# Antibody Fv variants against PqqD

The target was coenzyme PQQ synthesis protein D (PqqD) from Bacillota.

Target sequence: MKIKEGLILRNIAGSTVVVSTGEASLDFYGMIKLNQTGKVVWEGIDKGLSEKEIVLKLLDEYDVEKDIIESDVHNMINQMYEAGFLVDE

Starting Fv, numbered sequentially along each chain: VH: EVQLVESGGGLVQPGGSLRLSCAASGFILTFFGIHWVRQAPGKGLEWVARIRTYAGDTRYADSVKGRFTISADTSKNTAYLQMNSLRAEDTAVYYCARGVRFGGRPGDFLKYWGQGTLVTVSS VL: DIQMTQSPSSLSASVGDRVTITCRASQDLYLRDDNYLAWYQQKPGKAPKLLIYWASSLQSGVPSRFSGSGSGTDFTLTISSLQPEDFATYYCQQTLSGTWTFGQGTKVEIK

In silico complex, binder last:
Amino acid sequence: MKIKEGLILRNIAGSTVVVSTGEASLDFYGMIKLNQTGKVVWEGIDKGLSEKEIVLKLLDEYDVEKDIIESDVHNMINQMYEAGFLVDE
Amino acid sequence: EVQLVESGGGLVQPGGSLRLSCAASGFILTFFGIHWVRQAPGKGLEWVARIRTYAGDTRYADSVKGRFTISADTSKNTAYLQMNSLRAEDTAVYYCARGVRFGGRPGDFLKYWGQGTLVTVSS
Amino acid sequence: DIQMTQSPSSLSASVGDRVTITCRASQDLYLRDDNYLAWYQQKPGKAPKLLIYWASSLQSGVPSRFSGSGSGTDFTLTISSLQPEDFATYYCQQTLSGTWTFGQGTKVEIK
Repeated sequence: MKIKEGLILRNIAGSTVVVSTGEASLDFYGMIKLNQTGKVVWEGIDKGLSEKEIVLKLLDEYDVEKDIIESDVHNMINQMYEAGFLVDE
Repeated sequence: EVQLVESGGGLVQPGGSLRLSCAASGFILTFFGIHWVRQAPGKGLEWVARIRTYAGDTRYADSVKGRFTISADTSKNTAYLQMNSLRAEDTAVYYCARGVRFGGRPGDFLKYWGQGTLVTVSS
Repeated sequence: DIQMTQSPSSLSASVGDRVTITCRASQDLYLRDDNYLAWYQQKPGKAPKLLIYWASSLQSGVPSRFSGSGSGTDFTLTISSLQPEDFATYYCQQTLSGTWTFGQGTKVEIK
């Protein structure tokens, strides 16, 4: 899985937003706000981390049960695929 | 899991107003386009409106422009259809639906649908 | 707006038959590498169900007897061996831009 080419994160007024460049701007001409889970998942994928490695990173930052973090990461990845933020390869 | 639940349908007189709600769960509303699609009794599907809250972008069918307003409240994860100046031909089951962008490519394909809410416009 | 015309408006067929439904767009739906057309199935009293996206891609969980073909302005939904649960109305929809218009529907009745 990888971030769709042309989508980038920007920090605007304390919020992390997805913005588009190049051909991606044909479909993403706005600012999509990410929550903290979305930010961590996005940044991890952009660095080449697996779903499992992203889960471990969040477990290290938060005192939350593993099953909850695994579900939240999995659901975020699925949403990112269906929103067009993630592609295979 | 993804769910969409419409509410607010009912009986209204011609010229009246009604507000439909589409309560979303299992996904972040601002990631997706939300559509309203209606179906008059015994008739086919008619696309009505779409909102993409992240773009501040709304679109309407010609048959409803100037009378209907699509909006969303992201804090409630809910989309709305405000229907004004209602006519008998607006009588339909109203569905909300969420789009999917398969393979990260353009195109908003309506994979997820609510159960619908009936709006009847009659004297 | 892009008008979508389905043919036939209705048909009757027997279990096991090959069924073909056509959809014609008033404008070319091909842009870059994709055809912006979807097919939906709707059973009485139920919301529509997405069958096919990008004219020929089968949605997850849809039986392989369903297939989509065509490009540009002319598209076809095929059911290779009609089953009793396939009694439904079928809609095409353009998804290129503008108003996401549907075809008028094709009702499939089992003889």

All structures and binding effects described here were predicted by computation, not measured in a laboratory.

## The VH loops around target D27 and Y29

The first swap was VH P106R, in CDR-H3, where the proline had rested against target D27. It was predicted to be beneficial and became the current lead. The backbone of the new residue hydrogen-bonded to D27. Proline has no amide hydrogen to donate, so replacing it probably made that bond possible.

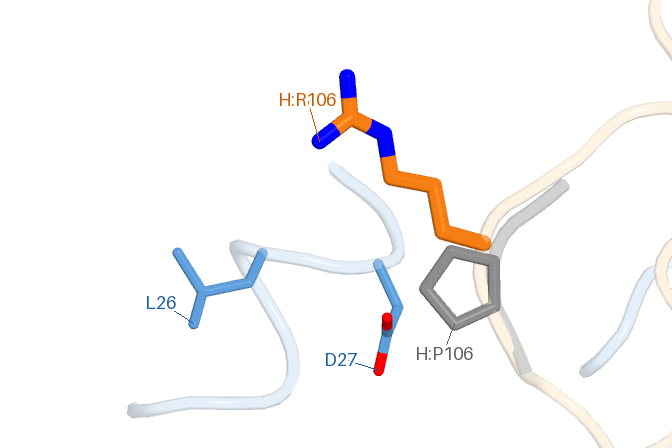
VH P106R, with the old side chain in gray, the new one in orange and target L26 and D27 in blue. These views use one predicted model apiece and draw its polar contacts as dashes; only those that persist from model to model count as bonds in the text.

VH A55W enlarged a CDR-H2 alanine that lay against target Y29. The variant scored below the current lead and was dropped. Tryptophan kept that contact and also reached target D27, but its bulk may have been awkward in a spot that suited a methyl group.

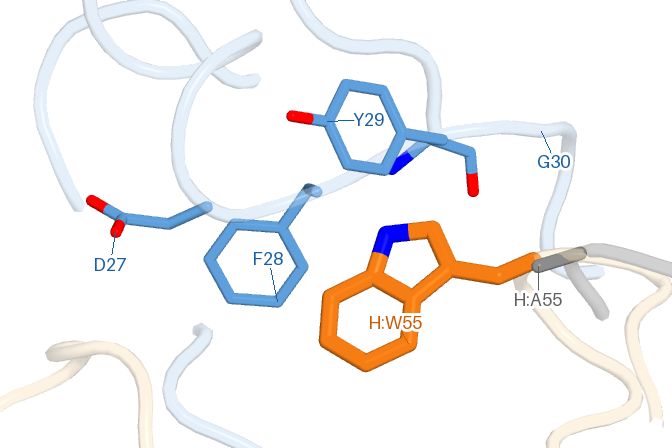
VH A55W beside target D27, F28, Y29 and G30.

Next, VH G26E and VH R101E came together. G26, in CDR-H1, had only grazed target Q79. R101, in CDR-H3, had hydrogen-bonded to the target backbone at D27 and E82 and touched F28 and A83. The pair was predicted to be severely damaging and was discarded. No reliable bound structure emerged. Reversing a charge near two acidic target residues was a plausible cause, though the swaps were not tested separately.

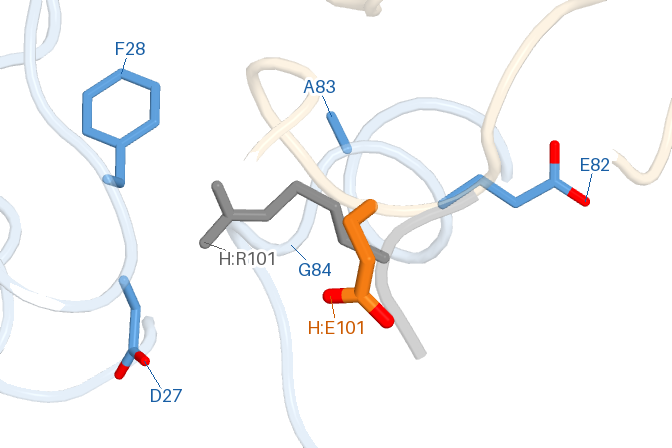
VH R101E laid onto the earlier design's pose, with target D27, F28, E82, A83 and G84.

## CDR-H1 and the hydrophobic patch

Another variant combined VH F31W with VL L31Y. The phenylalanine had sat among target I32, L34, M76, Q79, A83 and F85, while the CDR-L1 leucine had no consistent target contact. The combination was expected to enhance affinity, and both swaps were carried forward.

VH W31 retained those neighbors, reached target M80 and hydrogen-bonded to the backbone of target K33. VH R101 also picked up target G84. The larger indole probably filled this mostly hydrophobic patch better while supplying a donor that phenylalanine lacks. VL Y31 still made no lasting contact, but an indirect contribution could not be excluded.

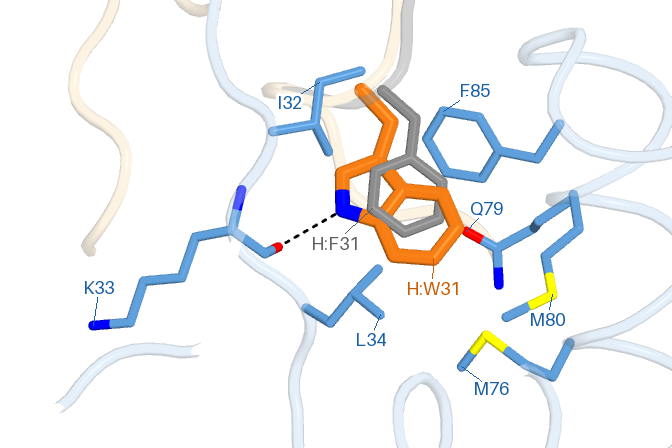
VH F31W among target I32, K33, L34, M76, Q79, M80 and F85.

## The VH loops facing target D27, Y29 and E82

VH R105I replaced a CDR-H3 arginine that only brushed target D27. It was expected to reduce affinity sharply and was not kept. Isoleucine pressed against D27, and new contacts formed with target K4 and M76. However, VH Y54 lost its hold on target F28 and M31, and VH R101 lost a hydrogen bond to target A83. A hydrophobic group may have been a poor substitute for a positive charge beside aspartate.

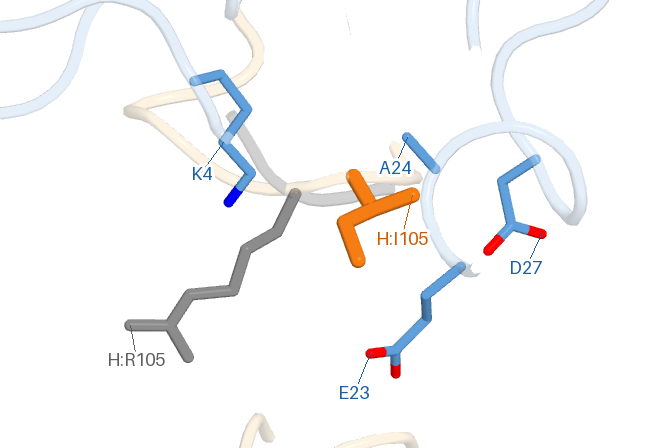
VH R105I near target K4, E23, A24 and D27.

VH A55M revisited the alanine touching target Y29. This variant scored far below the current lead, so alanine stayed. Methionine still met Y29, but VH R52 stopped packing against that ring and VH R101 lost target G84. Together with the tryptophan result, this suggested limited room, although size alone did not explain the larger penalty for methionine.

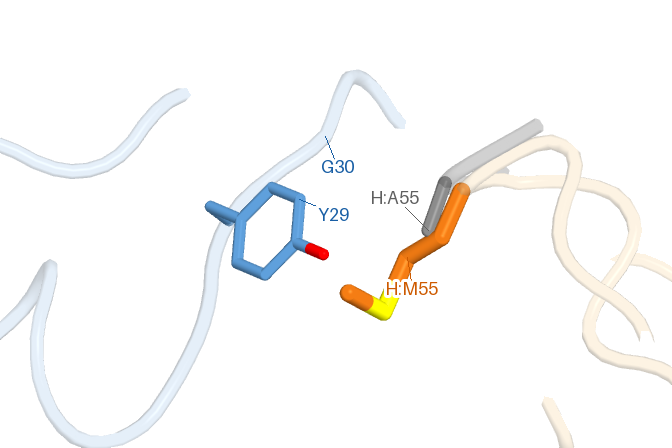
VH A55M next to target Y29 and G30.

VH F32T was paired with VH G103D. The CDR-H1 phenylalanine had covered target Q79, E82 and A83, and the CDR-H3 glycine had skimmed target V87. The pair was predicted to be strongly deleterious and was set aside. Threonine hardly reached E82 and A83, aspartate gained nothing at V87, and VH Y54, R101 and R106 all lost interactions. Removing the ring and restricting a flexible glycine position could each have contributed.

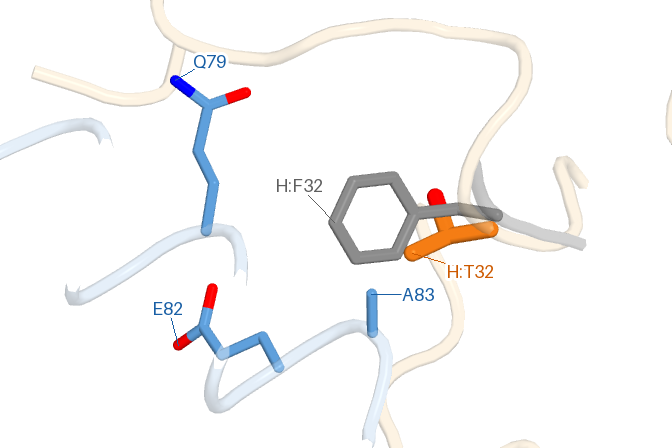
VH F32T with target Q79, E82 and A83.

VH R106K changed the residue whose backbone bonded to target D27. It was predicted to be neutral, and the current lead kept arginine. Lysine made the same bond, supporting the idea that the main chain mattered here, though the shared positive charge might also have helped.

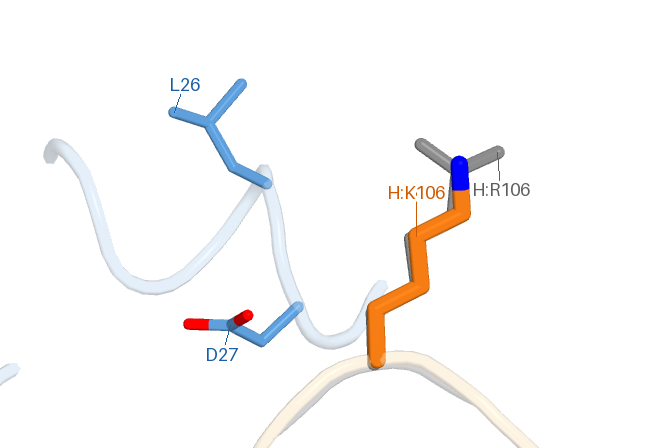
VH R106K beside target L26 and D27.

In CDR-H2, VH Y54W replaced a tyrosine that touched target F28 and I32 and shared a main-chain hydrogen bond with target M31. The swap was predicted to be advantageous and joined the current lead. Tryptophan stayed against I32 and hydrogen-bonded to the backbone of target Y29.

Its neighbors shifted too. VH R52 and D57 gave up hydrogen bonds to target Y29, with D57 packing against it instead. VH I28 reached target M76, and VH R101 lost its bond to target A83. The broader ring and its new backbone bond apparently outweighed the polar losses.

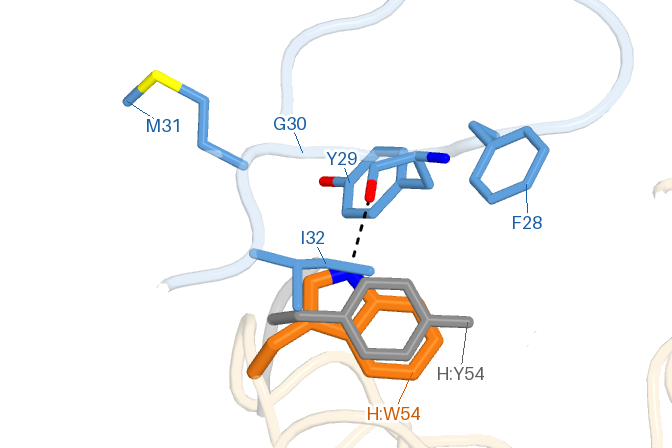
VH Y54W along target F28, Y29, G30, M31 and I32.

VH R105I was then tried on this updated lead, where the arginine again lightly touched target D27. Once more it was expected to hurt badly and was rejected. Isoleucine nestled among target K4, A24, D27 and F28, but VH A55 and D57 left target Y29, and VH R101 traded its bond to target D27 for one to A83. In both backgrounds, the extra local packing seemed to come at the expense of CDR-H2 contacts.

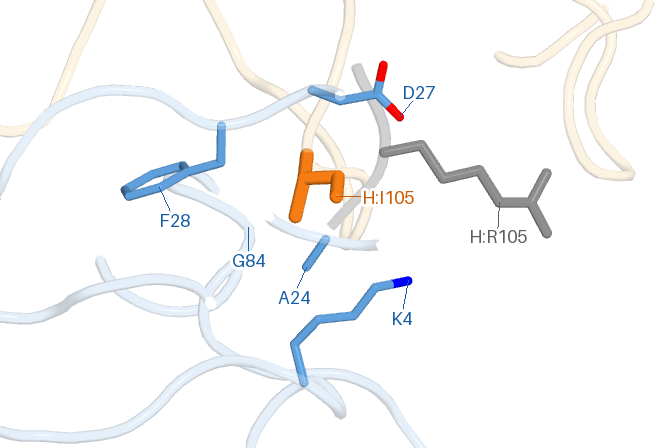
VH R105I with target K4, A24, D27, F28 and G84.

VH R101K altered the arginine that bonded to the target backbone at D27 and E82 and leaned on F28 and A83. It was predicted to be tolerated, with no clear gain, so arginine remained. Lysine reproduced all these contacts, suggesting that a long, positively charged side chain was sufficient.

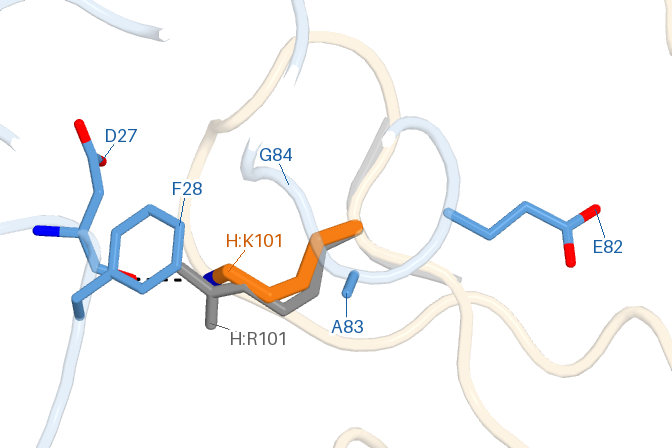
VH R101K amid target D27, F28, E82, A83 and G84.

## The target helix bearing Q79 and E82

VH Y112N removed a CDR-H3 tyrosine that both lay against target E82 and hydrogen-bonded to it. The variant was expected to reduce affinity and was dropped. Asparagine made no stable target contact, probably because it was too short. VH R106 also lost its bond to target D27, and new contacts with target Q79, Y81 and G84 evidently did not compensate.

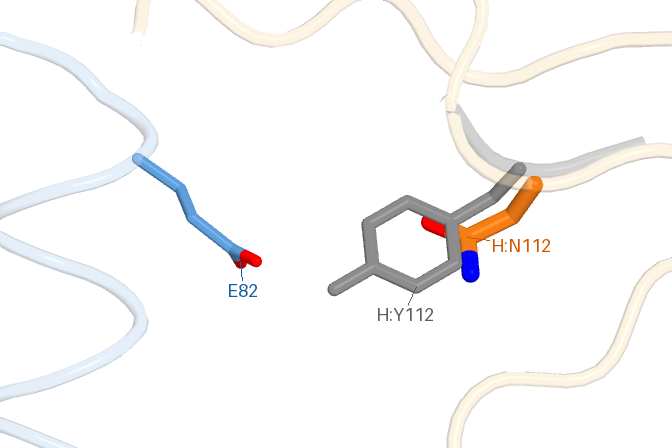
VH Y112N and target E82.

VH F27M and VH R98P changed a CDR-H1 ring resting on target Q79 and a CDR-H3 arginine salt-bridged to target E82. Together they were predicted to be highly damaging, and neither was retained. Methionine still touched Q79, but proline had no lasting target contact, and VH I28, F32 and D57 lost some packing. The missing salt bridge or a distorted loop base seemed likely causes, although neither swap was isolated.

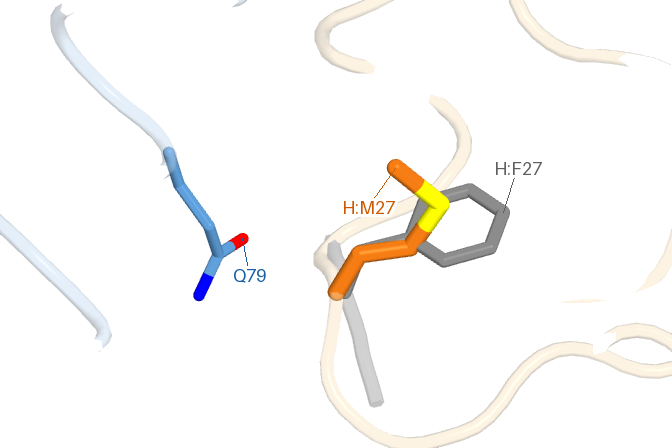
VH F27M beside target Q79.

## Side chains and loop shape across the VH CDRs

VH W54M replaced the tryptophan that touched target I32 and bonded to the backbone of target Y29. It scored below the current lead, which kept tryptophan. Methionine lay along target M31, I32 and K33 without that hydrogen bond, while VH I28 lost target M76 and VH R52 lost target Y29. The site appeared to prefer a ring carrying a donor over a flexible hydrophobic chain.

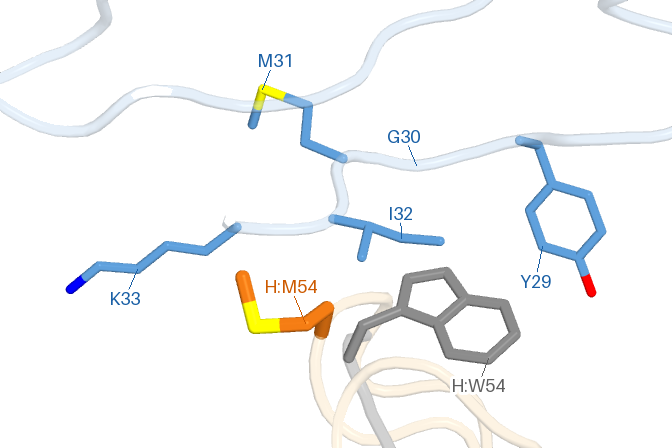
VH W54M along target Y29, G30, M31, I32 and K33.

VH L29F changed a CDR-H1 leucine with no persistent target contact. It was expected to help and entered the current lead. Phenylalanine did not engage the target either, but neighboring VH I28 now packed against target Q79. Direct contacts did not explain the gain, which may have come from better internal support of the loop.

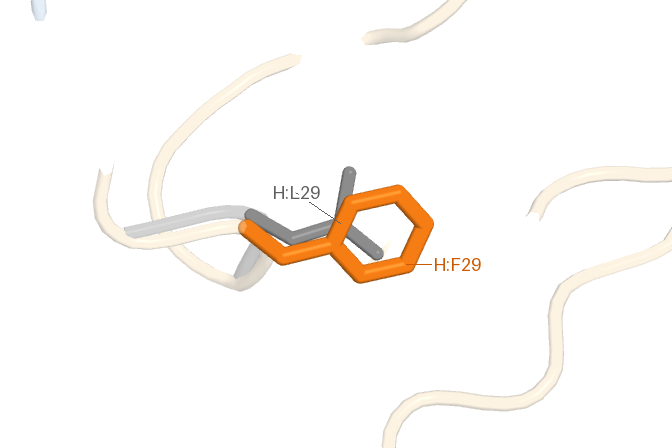
VH L29F, with no target residue close enough to be drawn.

VH G104K added a side chain to a CDR-H3 glycine whose backbone hydrogen-bonded to target K4. It was predicted to be very deleterious and was discarded. Lysine merely brushed target A83 and G84. The K4 bond disappeared, as did the bonds from VH R101 and R106 to target D27. The loop may have needed glycine's flexibility, or the two lysines may have repelled each other.

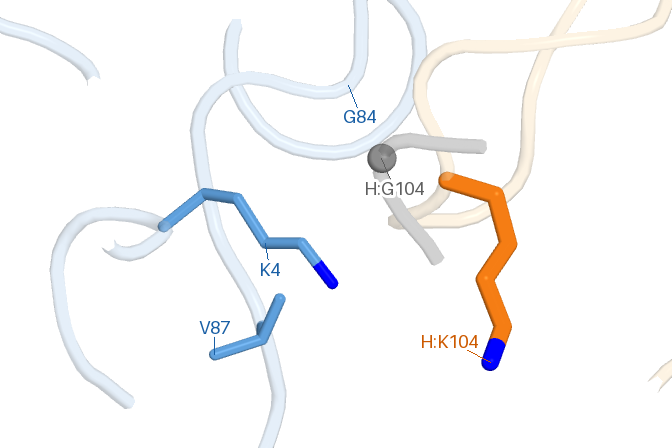
VH G104K near target K4, G84 and V87.

## The whole interface

The best design carried VH L29F, F31W, Y54W and P106R, plus VL L31Y. It scored far above the starting Fv, and its interface was predicted with confidence.

Final sequence: VH: EVQLVESGGGLVQPGGSLRLSCAASGFIFTWFGIHWVRQAPGKGLEWVARIRTWAGDTRYADSVKGRFTISADTSKNTAYLQMNSLRAEDTAVYYCARGVRFGGRRGDFLKYWGQGTLVTVSS VL: DIQMTQSPSSLSASVGDRVTITCRASQDLYYRDDNYLAWYQQKPGKAPKLLIYWASSLQSGVPSRFSGSGSGTDFTLTISSLQPEDFATYYCQQTLSGTWTFGQGTKVEIK

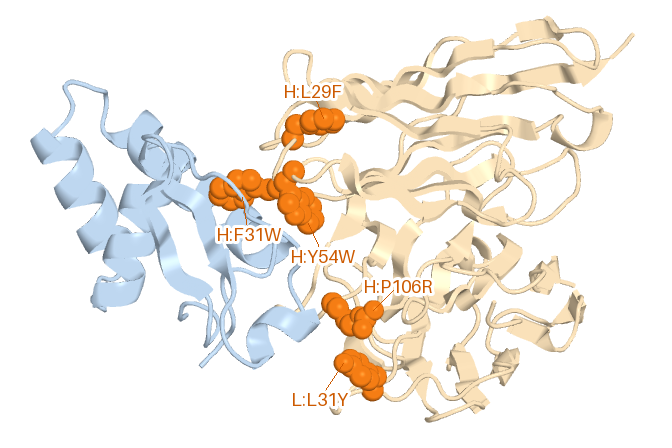
The final complex, with the target in pale blue, the binder in pale orange and side chains that differ from the start as orange spheres.

Against PqqD, the predictions favored large aromatics with hydrogen-bond donors. These were tryptophan at VH 54, beside target Y29 and I32, and tryptophan at VH 31 in the hydrophobic patch, although the latter was introduced only alongside VL L31Y. Phenylalanine was favored at VH 29, away from direct contact.

Around the acidic target residues D27 and E82, the predictions accepted arginine or lysine at VH 101 and 106 and favored keeping VH R105 and Y112. Paired swaps also suggested keeping VH F32 and R98. Salt bridges from VH K111 to target E82 and from VL R32 to target E23 and D27 appeared in the final model but were never varied.

The changes to avoid, as modelled, were bulk at VH A55, lysine at VH G104, isoleucine at VH R105 and, less certainly, a negative charge at VH 101 or proline at VH 98. Extra contacts alone did not guarantee a better predicted binder.